Designing a minibinder for a Jannaschia PD(D/E)XK endonuclease domain-containing protein

Target sequence: MAVQLSLAGLDLPRVPTCVEAAHSLWDYPDIPGSVICEHAVLIGSAGESLVDSLLLRHGLLPMHVPGNLASDRLVHTPGGLTRMQIKTCSLPRNGAYSFHVGKGYRGTPQGVRAYGADDFDVLALVCLADNAVFFTHELRPDFRIPVSAIPSLRAAPRASLEEALIGIGIDLTGDASDAAVPCAA

Starting binder: MKYGEEVKKATEKRFKEYGLSDELIDRFMYMVAAYMIVNGLDDLSEEDFDEVFNSFLEVLKRQ

In silico complex, binder last:
């Protein structure tokens, strides 16, 4: 009953707009971190969408990976497929975005594998409140991105992606000697 | 030194000493940010600044 029919000669009541009551993330980023944590799935999806957008606008095709694999995306590039893991930090704390990349969930280290070169090739670190992404092929258990670096990251949004891809052997400059494997027939 | 104005001032001084175009400052500032993020650095030492700057010069020579 969201729409009431208009009848000739009658003043119809207007249906109030109550969008604010339905969306606890509405005032993001100006909301408590505990509220943000309650919506971690939406926050994660927002980070993934931002990464997808950056990849697509540069002609790279992100493909979803089944949930039982370590990486979040297979990214098709002219130089080959790249496995990408995406980590999103919703808000900075103490002047920086912090990311935990290694294991650390329930179970022992024997039950939770540490991330290694066989789990993914490139990591995308999303500073969601600032709409900035840093790509890296480096494997560290933790990363920090200071808020003061955000302007530099946004000014060169492709630079870290290029460096990460070069770090795993993919050079998208188009030189044949460094390009993707030739088409075999 | 902290990433931001301190690194930017050091960069501007170094670029002037080497006669580098101001157009390259943003590219170098990005390189410093990436270096600090990858290495988990909250502060950049003068030694690390020099290392990143020398790496930047090597990149320019290959172009």
């Amino acid at each position: 009953m969201a729409v009431q029919l208009s009848l000739a000669g009658l003043d119809l009541p207007r249906v109030p707009t109550c969008v604010e009551a339905a969306h606890s993330l509405w005032d993001y980023p100006d909301i408590p971190g505990s509220v943000i944590c309650e919506h971690a799935v939406l926050i994660g999806s927002a980070g993934e969408s931002l990464v997808d957008s950056l990849l697509l606008r540069h002609g790279l095709l992100p493909m979803h990976v089944p949930g039982n694999l370590a990486s979040d995306r297979l990214v098709h590039t002219p130089g080959g497929l790249t496995r990408m893991q995406i980590k999103t930090c919703s808000l900075p704390r103490n002047g920086a975005y912090s990311f935990h990349v290694g294991k650390g969930y329930r179970g022992t280290p024997q039950g939770v594998r540490a991330y290694g070169a066989d789990d993914f090739d490139v990591l995308a670190l999303v500073c969601l409140a600032d709409n900035a992404v840093f790509f890296t092929h480096e494997l560290r258990p933790d990363f920090r991105i200071p808020v003061s670096a955000i302007p530099s990251l946004r000014a060169a949004p492709r630079a870290s992606l290029e460096e990460a891809l070069i770090g795993i052997g993919i050079d998208l400059t188009g030189d044949a000697s460094d390009a993707a494997v030739p088409c075999a027939a | 030194m902290k990433y931001g104005e301190e690194v930017k001032k050091a960069t501007e001084k170094r670029f002037k000493e080497y006669g580098l175009s101001d157009e390259l400052i943003d590219r170098f500032m990005y390189m410093v940010a990436a270096y600090m993020i990858v290495n988990g650095l909250d502060d950049l030492s003068e030694e690390d600044f020099d290392e990143v700057f020398n790496s930047f010069l090597e990149v320019l020579k290959r172009q």

All structures and binding effects described here are predicted by computer, not measured in a laboratory.

1. Problem: In the binder's second helix, Ile37 rests against the target's Phe134, Ile145 and Leu153, while Met29 and Ala33 graze its Ser152 and Ala149, respectively. Would swapping Met29 to Lys, Ala33 to Gly and Ile37 to Tyr change predicted binding? Solution: Yes, it becomes far weaker, with no reliable placement on the target. Tyrosine may crowd the hydrophobic patch and glycine may loosen the helix, but the effects cannot be separated. The starting binder remains the running best.

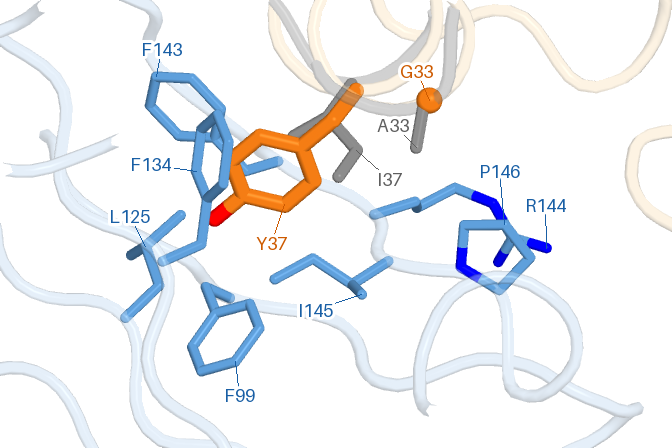
Ile37 to Tyr and Ala33 to Gly, overlaid on the earlier pose near the target's Phe134 and Ile145, with old side chains gray, new ones orange and target residues blue. Dashes in these pictures mark polar contacts in a single prediction; some don't hold up in repeat predictions, and the text doesn't count them.

2. Problem: The binder's Val38 lies against the target's Phe134 and Glu138, next to the patch under Ile37 and a turn or so from Ala33. What word describes the predicted effect on binding of Ala33 to Lys, Ile37 to Tyr and Val38 to Arg? Solution: Decline, and a steep one. No convincing complex emerges. Three larger side chains on one helix face may prevent a close fit.

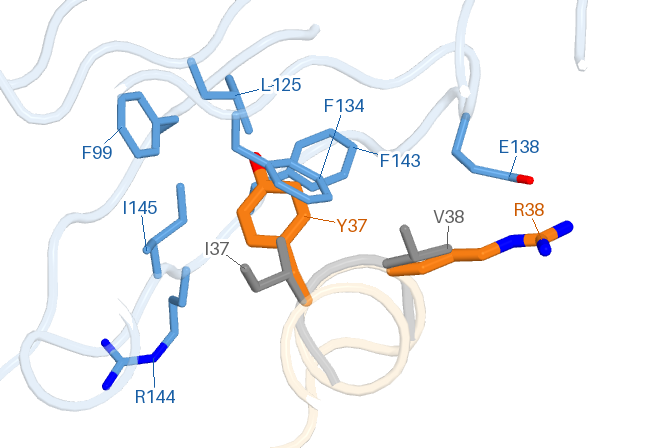
Val38 to Arg and Ile37 to Tyr, overlaid on the earlier pose near the target's Phe134, Glu138 and Ile145.

3. Problem: Asp42, in a binder loop, forms a salt bridge with the target's Arg144. Is Asp42 to Gly predicted to bind better than, worse than or the same as the running best? Solution: Much worse, and its position on the target becomes uncertain. Glycine removes the negative charge and makes the loop more flexible, probably costing the binder an anchor.

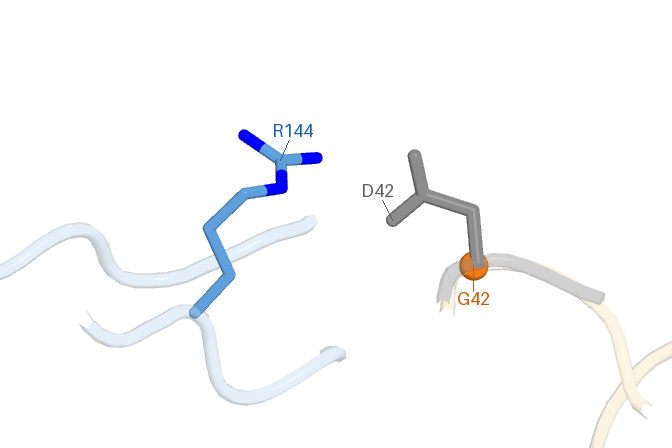
Asp42 to Gly, overlaid on the earlier pose beside the target's Arg144.

4. Problem: Ala34, in the binder's second helix, touches the target's Phe134. Is predicted binding worse or better with Ala34 to Arg? Solution: Better. Arginine keeps the Phe134 contact and also reaches the target's Glu163, forming a salt bridge. It likely suits the spot because its hydrocarbon stem can lie along the ring while its positive tip meets the acid. This candidate becomes the running best.

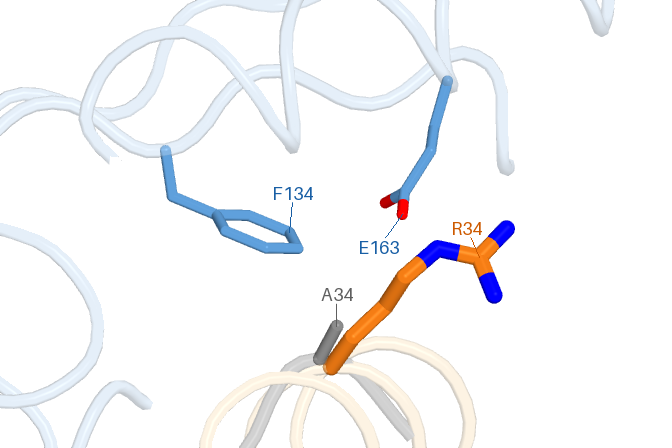
Ala34 to Arg with the target's Phe134 and Glu163.

5. Problem: The binder's Arg34 now pairs with the target's Glu163, Ile37 contacts Phe134 and Ile145, and Asp42 pairs with Arg144. Is predicted binding lower or higher after Arg34 to Ala, Ile37 to Met and Asp42 to Asn? Solution: Far lower, without a dependable binding pose. The charges behind both salt bridges disappear together, a plausible cause, although methionine may also fit poorly.

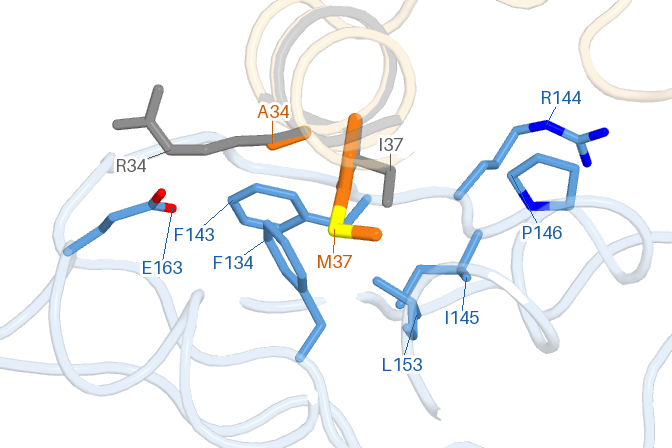
Ile37 to Met and Arg34 to Ala, overlaid on the earlier pose near the target's Phe134, Ile145 and Glu163.

6. Problem: Glu47, in the binder's third helix, makes no lasting contact with the target. Would Glu47 to Lys alter predicted binding? Solution: No, it stays essentially the same. Lysine also finds no steady partner, so the charge reversal probably lies too far from the interface to matter. The swap is not kept.

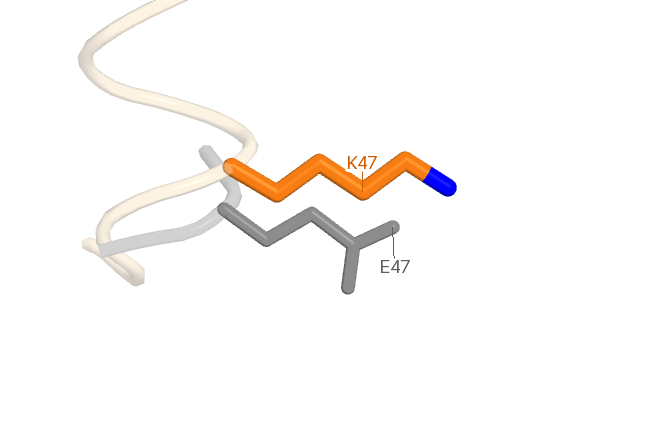
Glu47 to Lys, with no target residue near enough to be drawn.

7. Problem: Gly4, in the binder's opening loop, just brushes the target's Ser148. What is the predicted binding consequence of Gly4 to Val? Solution: Decline, by a wide margin. Valine brushes Ser148 too, so the contacts do not explain it. Perhaps the loop needs a backbone shape that glycine adopts more easily.

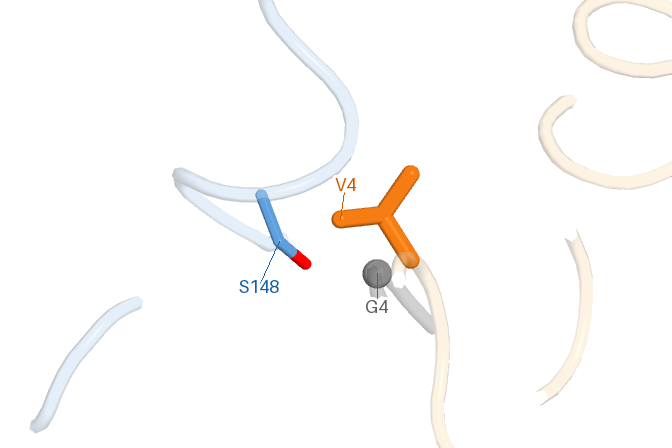
Gly4 to Val beside the target's Ser148.

8. Problem: The binder's Tyr30, in the second helix, nestles against the target's Leu153, Ala159, Ser160 and Glu163, hydrogen bonding to Glu163 and the Ser160 backbone. Ile37 and Val38 both touch the target's Phe134. With Tyr30 to Leu, Ile37 to Ser and Val38 to Leu, is predicted binding better, worse or the same? Solution: Far worse, with no clear docking position. Leucine cannot make tyrosine's side-chain hydrogen bonds, and serine offers little hydrophobic surface, but no single swap can be blamed.

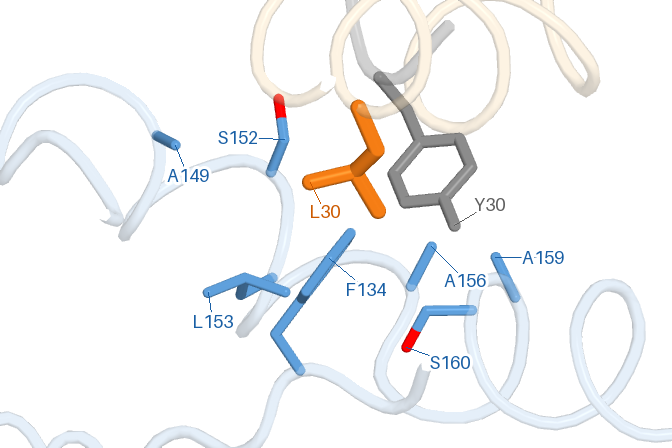
Tyr30 to Leu near the target's Leu153, Ala159 and Ser160.

9. Problem: The binder's Val38 sits against the target's Phe134 and Glu138. Is binding expected to be worse or better with Val38 to Tyr alone? Solution: Much worse, and the modelled arrangement is no longer trustworthy. A broad, rigid ring is probably too bulky for this spot.

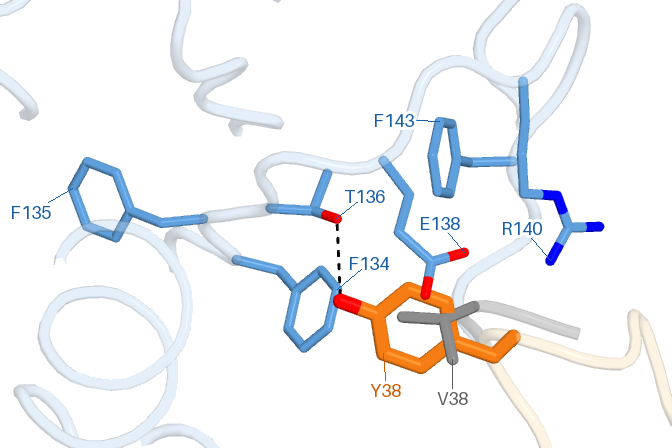
Val38 to Tyr near the target's Phe134, Thr136 and Glu138.

10. Problem: The binder's Arg34 lies along the target's Phe134 and forms a salt bridge with Glu163. Is predicted binding lower or higher after Arg34 to Leu? Solution: Far lower, with no settled pose. Losing the salt bridge may be only part of the reason, since the starting binder docks with alanine here. Leucine may also push branched, oily bulk toward the target's acid.

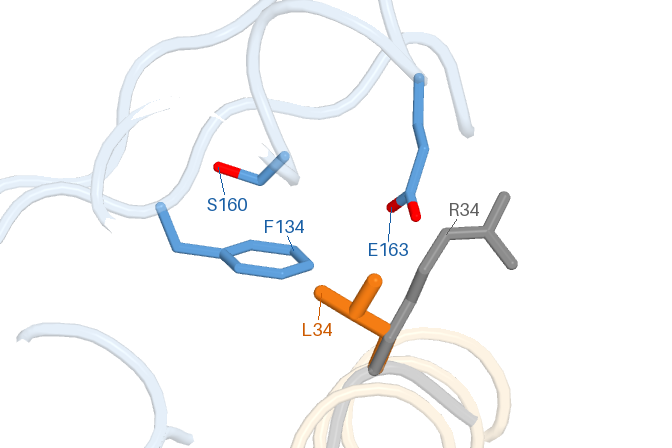
Arg34 to Leu, overlaid on the earlier pose near the target's Phe134 and Glu163.

11. Problem: Would Val38 to Ile, at the binder position touching the target's Phe134 and Glu138, make any difference to predicted binding? Solution: No, essentially none. Isoleucine meets the same two residues, so its extra carbon appears to fit without adding anything useful. The running best keeps valine.

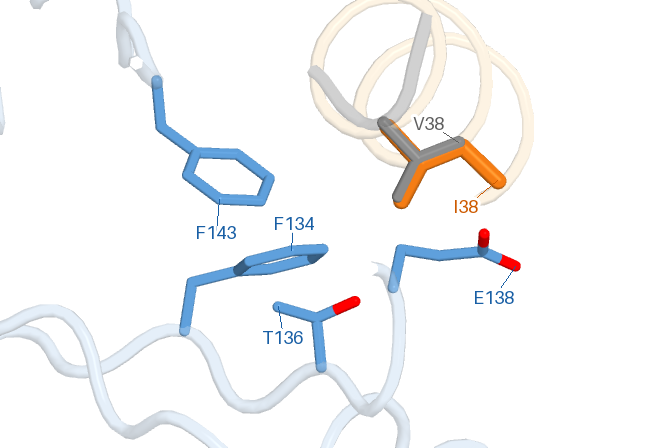
Val38 to Ile with the target's Phe134, Thr136 and Glu138.

12. Problem: Tyr3, in the binder's opening loop, leans on the target's Ser148 and Ala149, with a backbone hydrogen bond to Ser148 and another hydrogen bond to Ser152. Arg34 pairs with the target's Glu163, and Gly40, in a loop, skims its Arg140. What word sums up the predicted binding effect of Tyr3 to Leu, Arg34 to Met and Gly40 to Gln? Solution: Decline, a large one, leaving the binder's placement in doubt. Losing tyrosine's ring and hydroxyl, arginine's charge or glycine's flexibility could each contribute.

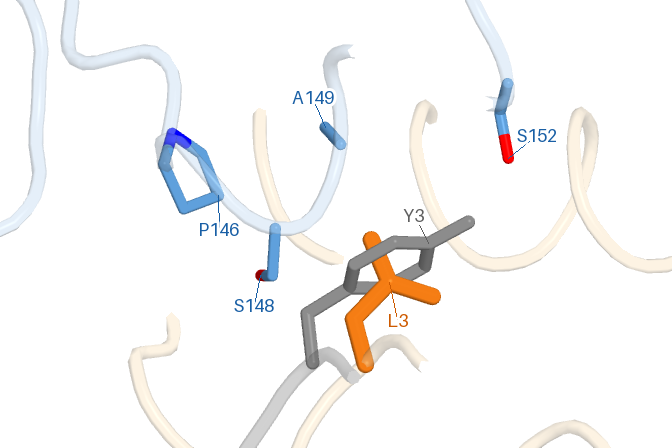
Tyr3 to Leu near the target's Ser148, Ala149 and Ser152.

13. Problem: The binder's Tyr3 holds the target's Ser148 and Ser152, while Arg34 and Val38 flank its Phe134. Does combining Tyr3 to Arg, Arg34 to Trp and Val38 to Ile make predicted binding better, worse or the same? Solution: Much worse, and no credible pose is found. Isoleucine is harmless on its own, so suspicion falls on the lost tyrosine, the bulky, uncharged tryptophan, or both.

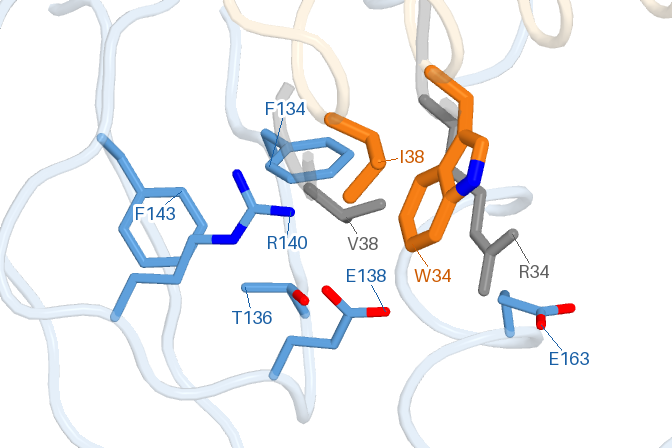
Arg34 to Trp and Val38 to Ile near the target's Phe134, Glu138 and Glu163.

14. Problem: The binder's Tyr30 hydrogen bonds to the target's Ser160 and Glu163, Ile37 rests on Phe134 and Ile145, and Gly40 lightly touches Arg140. Is predicted binding worse or better with Tyr30 to Ile, Ile37 to Val and Gly40 to Gln? Solution: Far worse, with no reliable fit. Two smaller side chains may leave gaps, and tyrosine's hydroxyl is gone, though the loop swap could matter too.

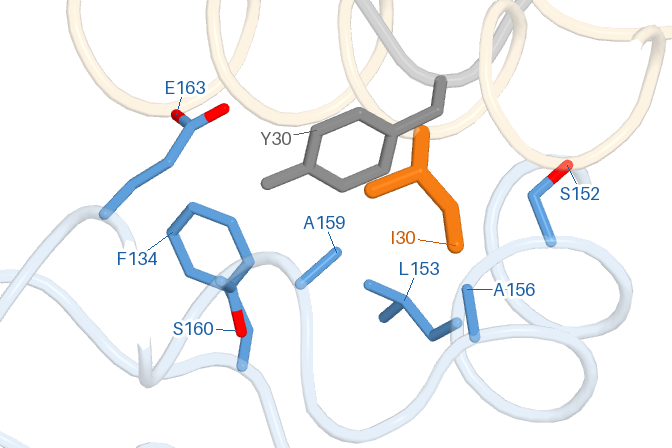
Tyr30 to Ile near the target's Leu153, Ser160 and Glu163.

15. Problem: The binder's Arg34 contacts the target's Phe134 and Glu163, Val38 contacts Phe134 and Glu138, and Phe56, in the third helix, has no steady target partner. Is predicted binding lower or higher after Arg34 to Lys, Val38 to Glu and Phe56 to Leu? Solution: Higher. Lys34 still touches Phe134 and Glu163, though without the salt bridge. Glu38 keeps valine's contacts and adds a hydrogen bond to the target's Thr136, despite sitting near the like-charged Glu138. Leu56 makes no steady contact. The new hydrogen bond may help, but no swap is tested alone. All three are kept.

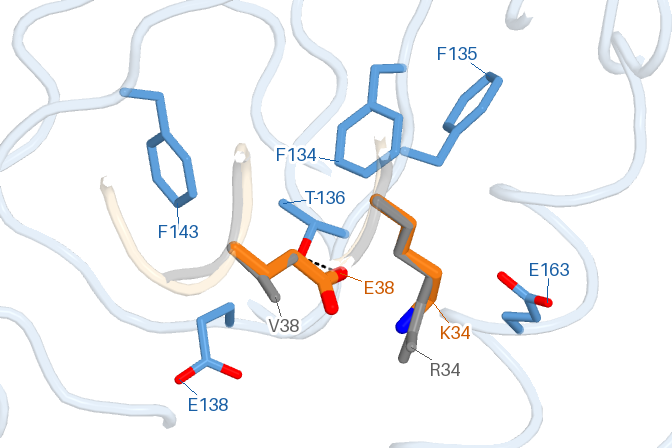
Val38 to Glu and Arg34 to Lys with the target's Phe134, Thr136, Glu138 and Glu163.

This last candidate is the best overall, with a confidently modelled interface and far better predicted binding than the start. It differs from the starting binder by Ala34 to Lys, Val38 to Glu and Phe56 to Leu.

Final binder: MKYGEEVKKATEKRFKEYGLSDELIDRFMYMVAKYMIENGLDDLSEEDFDEVFNSLLEVLKRQ

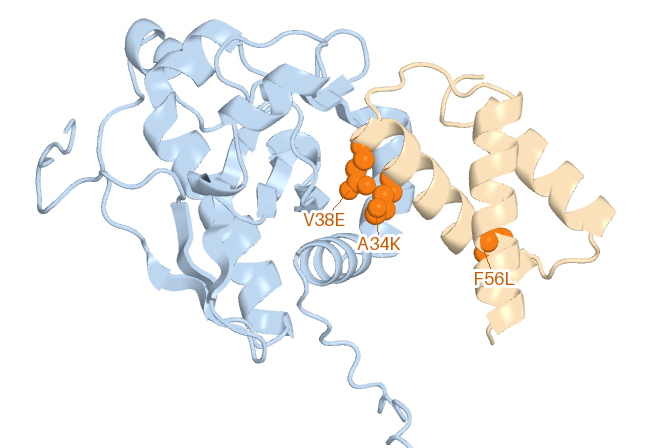
The final complex, with the target pale blue, the binder pale orange and side chains that differ from the start as orange spheres.

The predictions favor a binder that covers the target's Phe134 and makes polar contacts around it. Binder position 34 does best with a long, positive side chain, arginine or lysine, reaching toward the target's Glu163. Position 38 accepts valine or isoleucine, and in the final combination a glutamate that hydrogen bonds to the target's Thr136. Position 42 appears to need its aspartate opposite the target's Arg144.

They also favor keeping the binder's Tyr3 against the target's Ser148 and Ser152, Tyr30 against Ser160 and Glu163, and hydrophobic Ile37 against Phe134 and Ile145, although these three are only ever replaced alongside other swaps. The clearest choices to avoid, each predicted to weaken binding sharply on its own, are valine at binder position 4, leucine at 34, tyrosine at 38 and glycine at 42.